Designing a nanobody against transcription-repair coupling factor

The target, transcription-repair coupling factor from Bacteroidota (possibly a single domain of it): MISAGFVHTVYFWLKEGTTEADKAEFEKGLAGLGEIDTVQTIFFGPPAQTPRDVVDNSYGYGLTLLFKNRADQDSYQVNPDHDKFIEAHSHLWERVQVYDYLVK

The starting nanobody, numbered sequentially along its chain: QVQLQESGGGLVQAGGSLRLSCTVSGRTSSTYTMGWFRQAAGKGREFVAAMDSLEGSTYHTDSVKGRFTISKDSAKNTMYLQMNSLKPEDTAVYYCAHGLNIYYLLLSQEKLNWGQGTQVTVSS

Predicted starting complex, target first:
Amino acid sequence: MISAGFVHTVYFWLKEGTTEADKAEFEKGLAGLGEIDTVQTIFFGPPAQTPRDVVDNSYGYGLTLLFKNRADQDSYQVNPDHDKFIEAHSHLWERVQVYDYLVK
Amino acid sequence: QVQLQESGGGLVQAGGSLRLSCTVSGRTSSTYTMGWFRQAAGKGREFVAAMDSLEGSTYHTDSVKGRFTISKDSAKNTMYLQMNSLKPEDTAVYYCAHGLNIYYLLLSQEKLNWGQGTQVTVSS
């Protein structure tokens, strides 16, 4: 089995006034991204709230996806189910920060 | 359906400036990417610049970096391409494009909404 070679990490800042029902649907949407065929592994959740000043606790959700390689991440980005996730939930976030890195 | 109308093309001397506009109508997602492509006579359509709807992120191809600036006026549903220090090699038909995210602009251009194009001619 080939291990992951590409890591796609996203932090979402949600708009003020986002309801708990909205968050529940957003979490279902995040979990659904893990079903996309090129995704090997998915993690998501809220900030852990650890206290050091270097820790940015200001986001609402983190998402980490593992892919075999760059091409699999590119395919994910234009996958119809990814499109559905954005269309359903993009009204909820005001800021997104992405870090893409290669596994050594 | 998203509809795009370009304007602002024309004839300009090398070293001059032009500002292109692209007005958007129709229903759009709250998340989207818009961009500019250009096609010189006898060449393929090439990416110039793009911006997405969140955080004001912009992308420019290397040959225009520092000379062209993409921006928008959300109140007017209009995207702009400010082109400075124009060169004869910038001569092309410039097209506005709209898609869901940057990866469509870069990888799946056949799924984009396109404008009709506006001619830019830079004389030496």
């Amino acid at each position: 089995m080939i291990s992951a070679g590409f890591v796609h990490t996203v932090y979402f800042w949600l708009k003020e006034g986002t309801t708990e029902a909205d968050k529940a649907e957003f979490e279902k949407g995040l979990a659904g991204l893990g079903e996309i065929d090129t995704v090997q592994t998915i993690f998501f959740g809220p900030p852990a709230q650890t206290p050091r000043d270097v820790v940015d606790n200001s986001y609402g959700y983190g998402l980490t996806l593992l892919f075999k390689n760059r091409a699999d991440q590119d395919s994910y980005q234009v996958n119809p189910d990814h499109d559905k996730f954005i269309e359903a939930h993009s009204h909820l976030w005001e800021r997104v920060q992405v870090y893409d890195y290669l596994v050594k | 359906q998203v509809q795009l109308q370009e304007s602002g093309g024309g004839l300009v001397q090398a070293g001059g400036s032009l500002r292109l506009s692209c007005t958007v109508s129709g229903r759009t997602s709250s998340t989207y990417t818009m961009g500019w492509f250009r096609q010189a006579a006898g060449k393929g359509r090439e990416f110039v610049a793009a911006m997405d709807s969140l955080e004001g992120s912009t992308y420019h191809t290397d040959s225009v970096k520092g000379r062209f600036t993409i921006s928008k006026d959300s109140a007017k549903n209009t995207m702009y391409l400010q082109m400075n220090s124009l060169k004869p090699e910038d001569t092309a038909v410039y097209y506005c494009a709209h898609g869901l995210n940057i990866y469509y602009l870069l990888l799946s251009q056949e799924k984009l909404n396109w404008g009709q194009g506006t001619q830019v001619t830079v004389s030496s």

All structures and binding outcomes here are computed predictions, and none has been tested by experiment.

The starting design is the current lead, and its CDR2 residue E55 only grazes target V96. Does E55N make it a better binder?

Result: No, it is predicted to be a worse one, and the lead stands. The variant cannot be placed reliably on the target, and so faint an original contact does little to explain why.

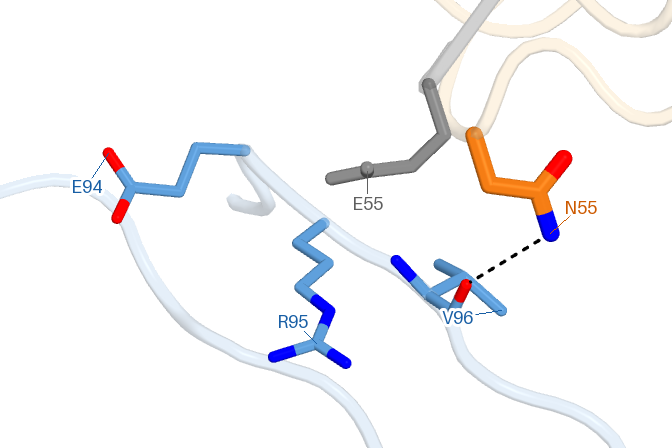
E55N near target E94, R95 and V96, with the old side chain gray, the new one orange and target residues blue. Here and below, any dashes link polar atoms that lie close in one sampled model; some don't hold up in repeat predictions, and the text doesn't count them.

In the binder's CDR3, Y103 rests against Q77 on a target helix. Is binding enhanced by Y103L?

Result: No, predicted binding is diminished, and no dependable binding mode emerges. Leucine lacks both the flat ring and the hydroxyl of tyrosine, either of which may matter against this polar surface.

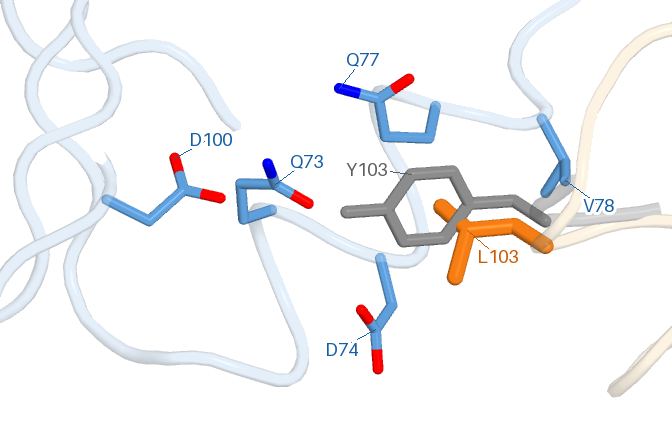
Y103L laid onto the earlier design's pose, near target D74, Q77 and V78.

Binder T31, in CDR1, touches target I86 and hydrogen-bonds to target S90. What happens to binding if T31A is introduced?

Result: Predicted binding increases, and this variant becomes the current lead. A31 bonds to target S90 through its backbone, and binder S29 gains a hydrogen bond to the same serine. The smaller side chain probably lets the loop settle more comfortably against the helix.

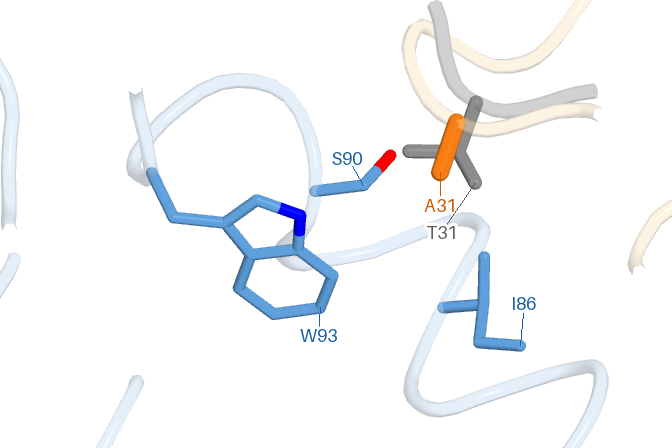
T31A with target I86, S90 and W93.

In CDR3, binder L100 lies against target D83 and E87, and binder L107 against target D74. Does L100H/L107K make a better binder?

Result: No, a far worse one by prediction, with no trustworthy placement on the target. Polar or positive side chains might seem natural partners for these acids, but the leucines may supply a fit that matters more. Neither mutation can be blamed individually from this variant.

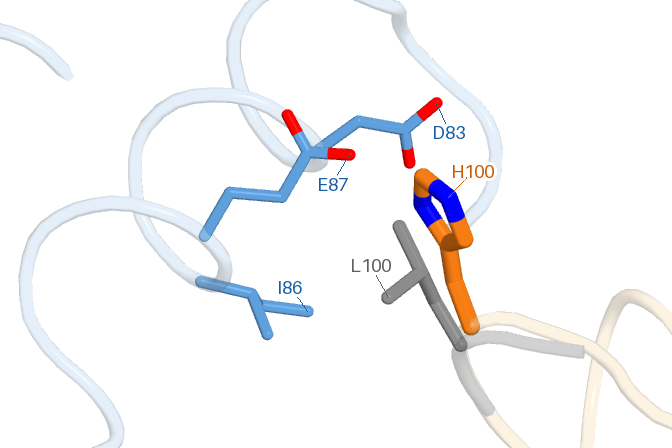
L100H laid onto the earlier design's pose, with target D83, I86 and E87.

Binder S30, in CDR1, nestles against target S90 and H91 and makes a backbone hydrogen bond to that S90. Is binding enhanced by S30M?

Result: No, predicted binding is greatly diminished, and the variant's position on the target becomes uncertain. A long methionine may be hard to accommodate where the loop's backbone runs so close to the helix.

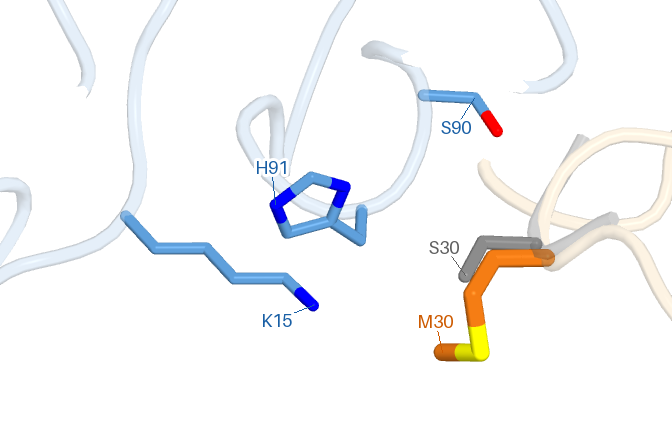
S30M with target K15, S90 and H91.

In the current lead, binder Y103 touches both D74 and Q77 of the target. What happens to binding with Y103F?

Result: Predicted binding decreases sharply, and no reliable complex is found. Phenylalanine keeps the ring and drops only the hydroxyl, so that polar tip appears important here, although no hydrogen bond from it is seen in the lead.

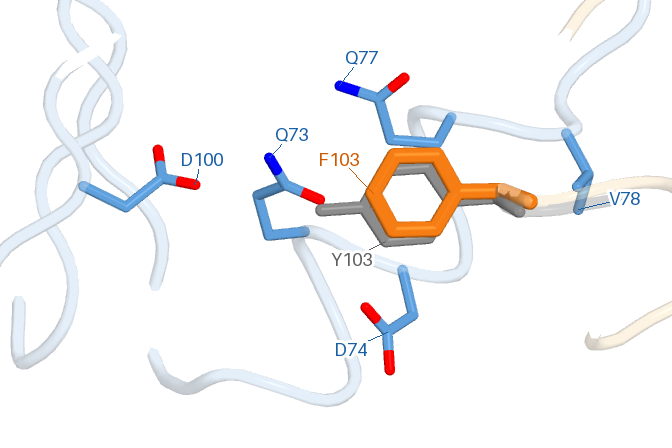
Y103F near target D74, Q77 and V78.

Binder E55 just brushes target V96 and V98, while binder L105, in CDR3, has no lasting contact with the target. Does E55N/L105F make a better binder?

Result: Yes, the prediction says it does, and both mutations are carried into the current lead. N55 hydrogen-bonds to the backbone of V96 on a target strand, and binder T28 gains a hydrogen bond to target E87. F105 still makes no steady contact. Since E55N alone hurt the starting design, the gain may depend on F105, on A31 or on the combination.

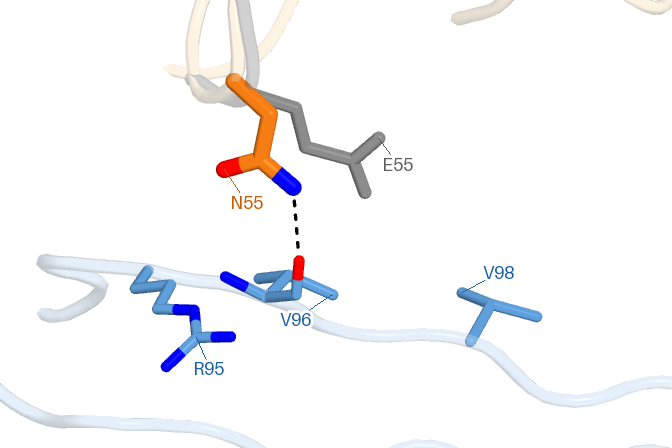
E55N with target R95, V96 and V98.

Binder A31 touches target W93 and bonds to target S90 through its backbone. In CDR3, binder Y104 lies against target V78 and D83, hydrogen-bonding to the backbone of the former and to the latter. Is binding enhanced by A31H/Y104R?

Result: No, it is predicted to be greatly diminished. H31 keeps the alanine's contacts, while R104 keeps those with target V78 and swaps the packing and hydrogen bond at target D83 for a salt bridge. Extra bulk at 31 or the lost ring at 104 could be responsible, and the salt bridge does not rescue the pair.

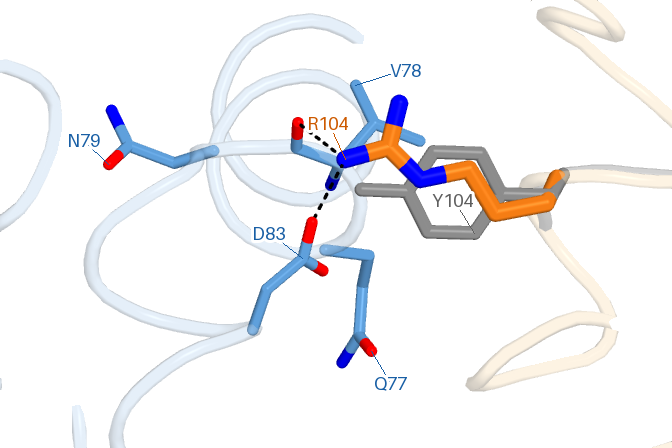
Y104R near target Q77, V78 and D83.

Binder S30 still sits against target S90 and H91, its backbone bonded to the serine. What happens to binding if S30R is introduced?

Result: Predicted binding falls steeply. R30 reaches the backbone of target W93 with a hydrogen bond, but presses against the likewise positive target K15. Binder T28, S29 and N55 lose their hydrogen bonds to target E87, S90 and V96, respectively. Repulsion may contribute, but neutral methionine also fared badly, which suggests size as the shared problem.

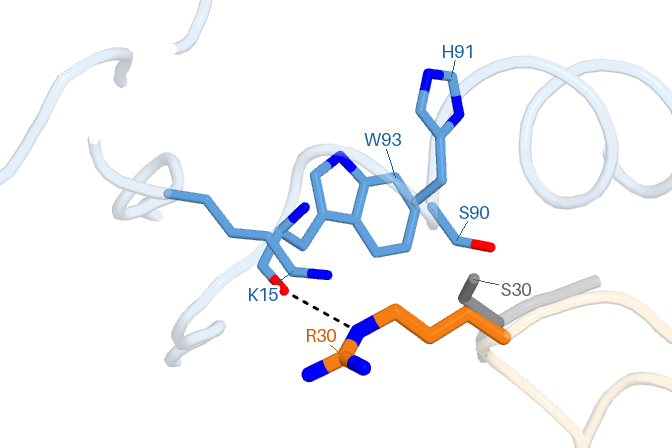
S30R with target K15, S90, H91 and W93.

Binder L100 now spans D83, I86 and E87 along a target helix. Does L100H on its own make a better binder?

Result: No, the model rates it a worse one, and the lead stays. H100 still touches target D83 and forms a hydrogen bond to target E87, but leaves target I86. In CDR1, binder T28 loses its bond to E87, and binder S29 and S30 lose theirs to target S90. The new polar contact seems a poor trade for hydrophobic packing and a well-seated CDR1.

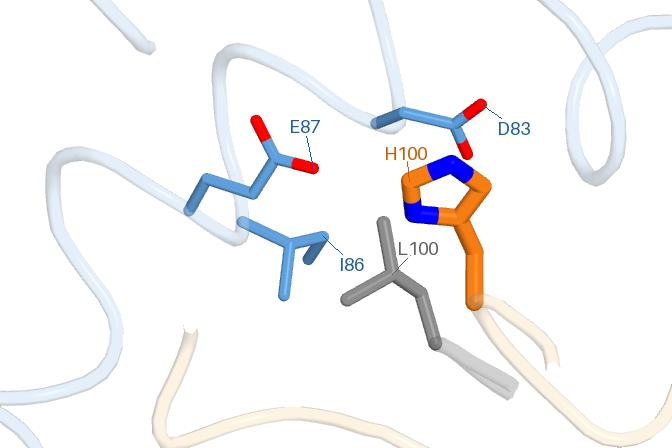
L100H with target D83, I86 and E87.

Binder A31 lies beside target W93, with its backbone bonded to target S90. Is binding enhanced by A31L?

Result: No, predicted binding is much diminished. L31 keeps the backbone bond but touches target I86 instead of W93, and binder L100 loses its own contact with I86. Binder T28 and S29 also lose their hydrogen bonds to the target. The larger side chain appears to crowd its neighbours out of place.

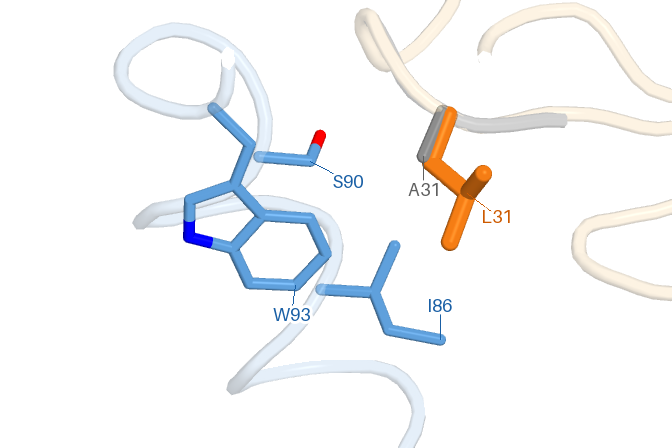
A31L with target I86, S90 and W93.

Binder A31 contacts target S90 and W93, and binder N55 bonds to the backbone of target V96. What happens to binding if A31T/N55E restores both starting residues while F105 stays?

Result: Predicted binding decreases, so A31 and N55 remain. Both backbone-involving hydrogen bonds survive, which shows that the one to target V96 does not require asparagine. However, binder T31 and L54 no longer touch target W93, L54 moves to target E94 and R95, and binder L100 loses target I86. This fits a preference for alanine at 31, though the two effects cannot be separated.

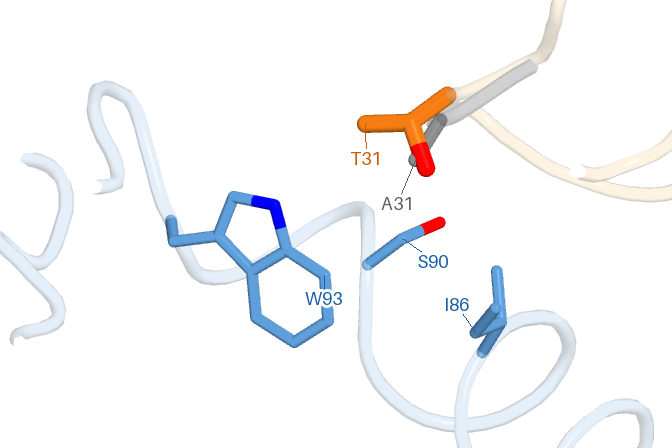
A31T with target I86, S90 and W93.

Binder L100 covers target D83, I86 and E87. Does L100V make a better binder?

Result: No, it is predicted to be far worse. V100 touches only target I86, and binder S29 no longer rests on target E87. Valine is hydrophobic but shorter, so leucine's reach probably matters as well as its chemistry.

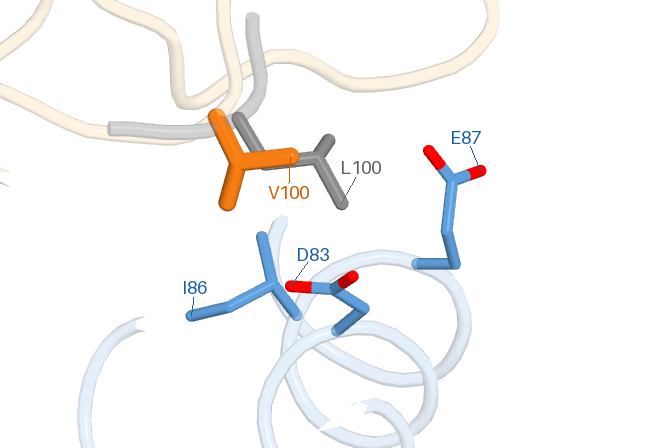
L100V with target D83, I86 and E87.

Binder S29, in CDR1, leans on target E87 and hydrogen-bonds to target S90. Is binding enhanced by S29G?

Result: No, computed binding is greatly diminished. G29 holds no steady contact, and the flanking binder residues T28 and S30 lose their hydrogen bonds to target E87 and S90. Removing the side chain and making the backbone more flexible probably loosens this whole stretch.

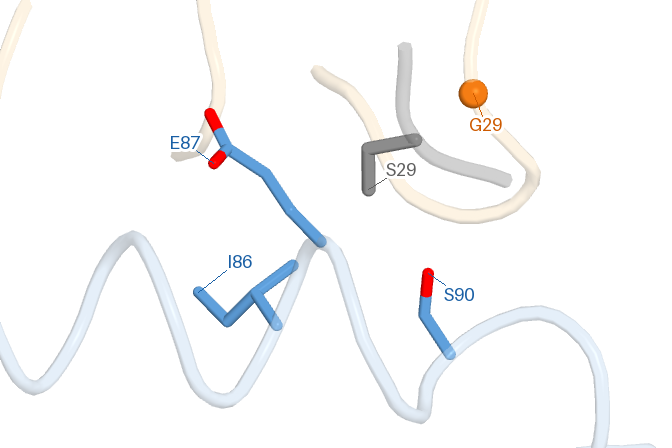
S29G with target I86, E87 and S90.

Binder Y104 both touches and hydrogen-bonds to target V78 and D83. What happens to binding with Y104F?

Result: Predicted binding decreases heavily. F104 still lies against both target residues but bonds to neither, and binder T28 loses its bond to target E87. The ring alone appears insufficient, with the hydroxyl likely anchoring it in place.

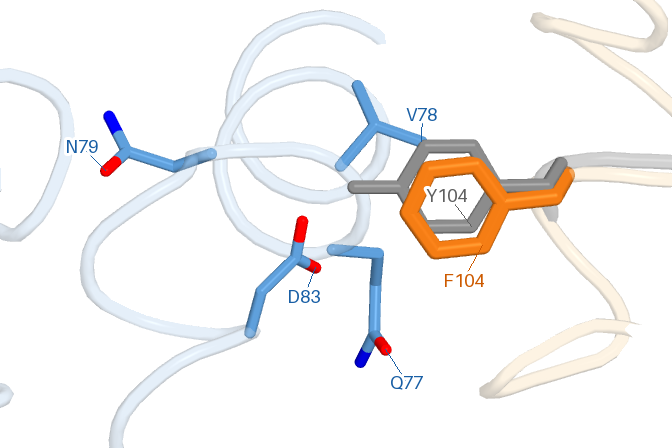
Y104F near target Q77, V78 and D83.

Binder Q109, in CDR3, makes no persistent contact with the target. Does Q109P make a better binder?

Result: Yes, it is predicted to, and this variant becomes the current lead. P109 has no steady target contact either, so contacts do not explain the gain. Proline restricts the backbone and might help hold CDR3 in a useful shape.

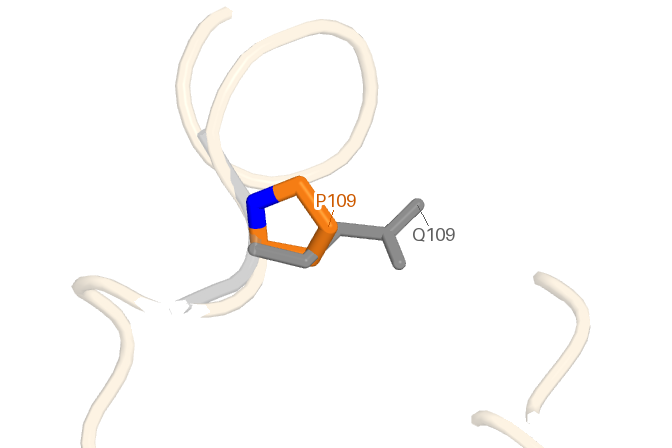
Q109P, with no target residue close enough to be drawn.

Binder S53, in CDR2, has no regular target contact, while binder L100 lies across target D83, I86 and E87. Is binding enhanced by S53G/L100F?

Result: No, predicted binding is strongly diminished. G53 stays out of steady contact, and F100 keeps target D83 and I86 but loses E87. Binder R27 gains a salt bridge to target E87 and binder Y32 reaches target I86, yet binder T28 and S29 let go of E87 and binder S30 loses its bond to target S90. The bulky ring may displace CDR1, although the glycine could also contribute.

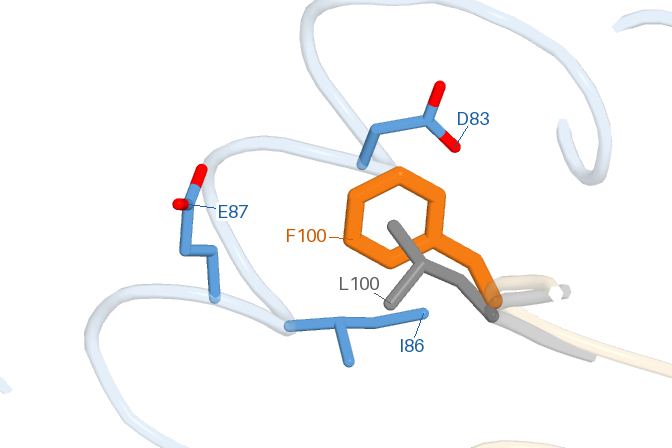
L100F with target D83, I86 and E87.

Binder S29 contacts target E87 and S90, and binder Y103 rests on target D74 and Q77. What happens to binding if S29H/Y103N is introduced?

Result: Predicted binding drops sharply, and the variant finds no convincing position on the target. Histidine may be too large at 29, or asparagine too short to replace the ring at 103. Either or both could be at fault.

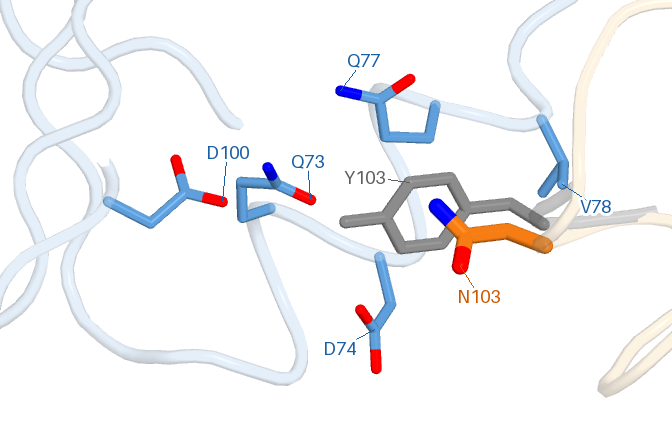
Y103N laid onto the earlier design's pose, near target D74, Q77 and V78.

The best design overall is T31A/E55N/L105F/Q109P, which has a confidently modelled interface and is predicted to bind far better than the start.

Its sequence: QVQLQESGGGLVQAGGSLRLSCTVSGRTSSAYTMGWFRQAAGKGREFVAAMDSLNGSTYHTDSVKGRFTISKDSAKNTMYLQMNSLKPEDTAVYYCAHGLNIYYFLLSPEKLNWGQGTQVTVSS

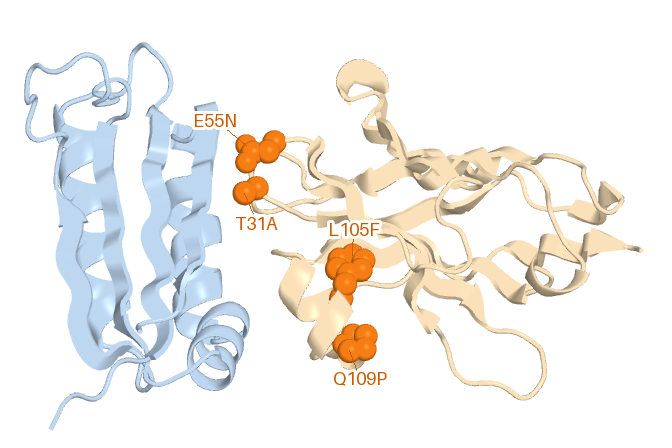
The final complex, with the target pale blue, the binder pale orange and side chains that differ from the start as orange spheres.

Against this target, the predictions favor small CDR1 side chains close to target E87, S90, H91 and W93. That means threonine at binder position 28 to bond with E87, serines at 29 and 30 to engage S90, and alanine at 31 beside W93. Avoid glycine at 29, long side chains at 30 and added bulk at 31.

In CDR3, they favor leucine at binder position 100, spanning target D83, I86 and E87, over shorter or polar replacements. They also favor tyrosines, hydroxyls included, at binder 103 against target D74 and Q77 and at binder 104 against target V78 and D83. Binder N101 bonds to the backbone of target Q77 and binder L107 touches target D74, though neither is varied alone. In CDR2, binder L54 meets target W93 and binder N55 bonds to the backbone of target V96, with N55 favored only alongside A31 and F105. Proline at binder 109 helps without steady contact.

Finally, the predictions give no support to adding positive charge simply because the site is acidic, or to gaining a new hydrogen bond or salt bridge at the cost of the close fit of CDR1 and CDR3.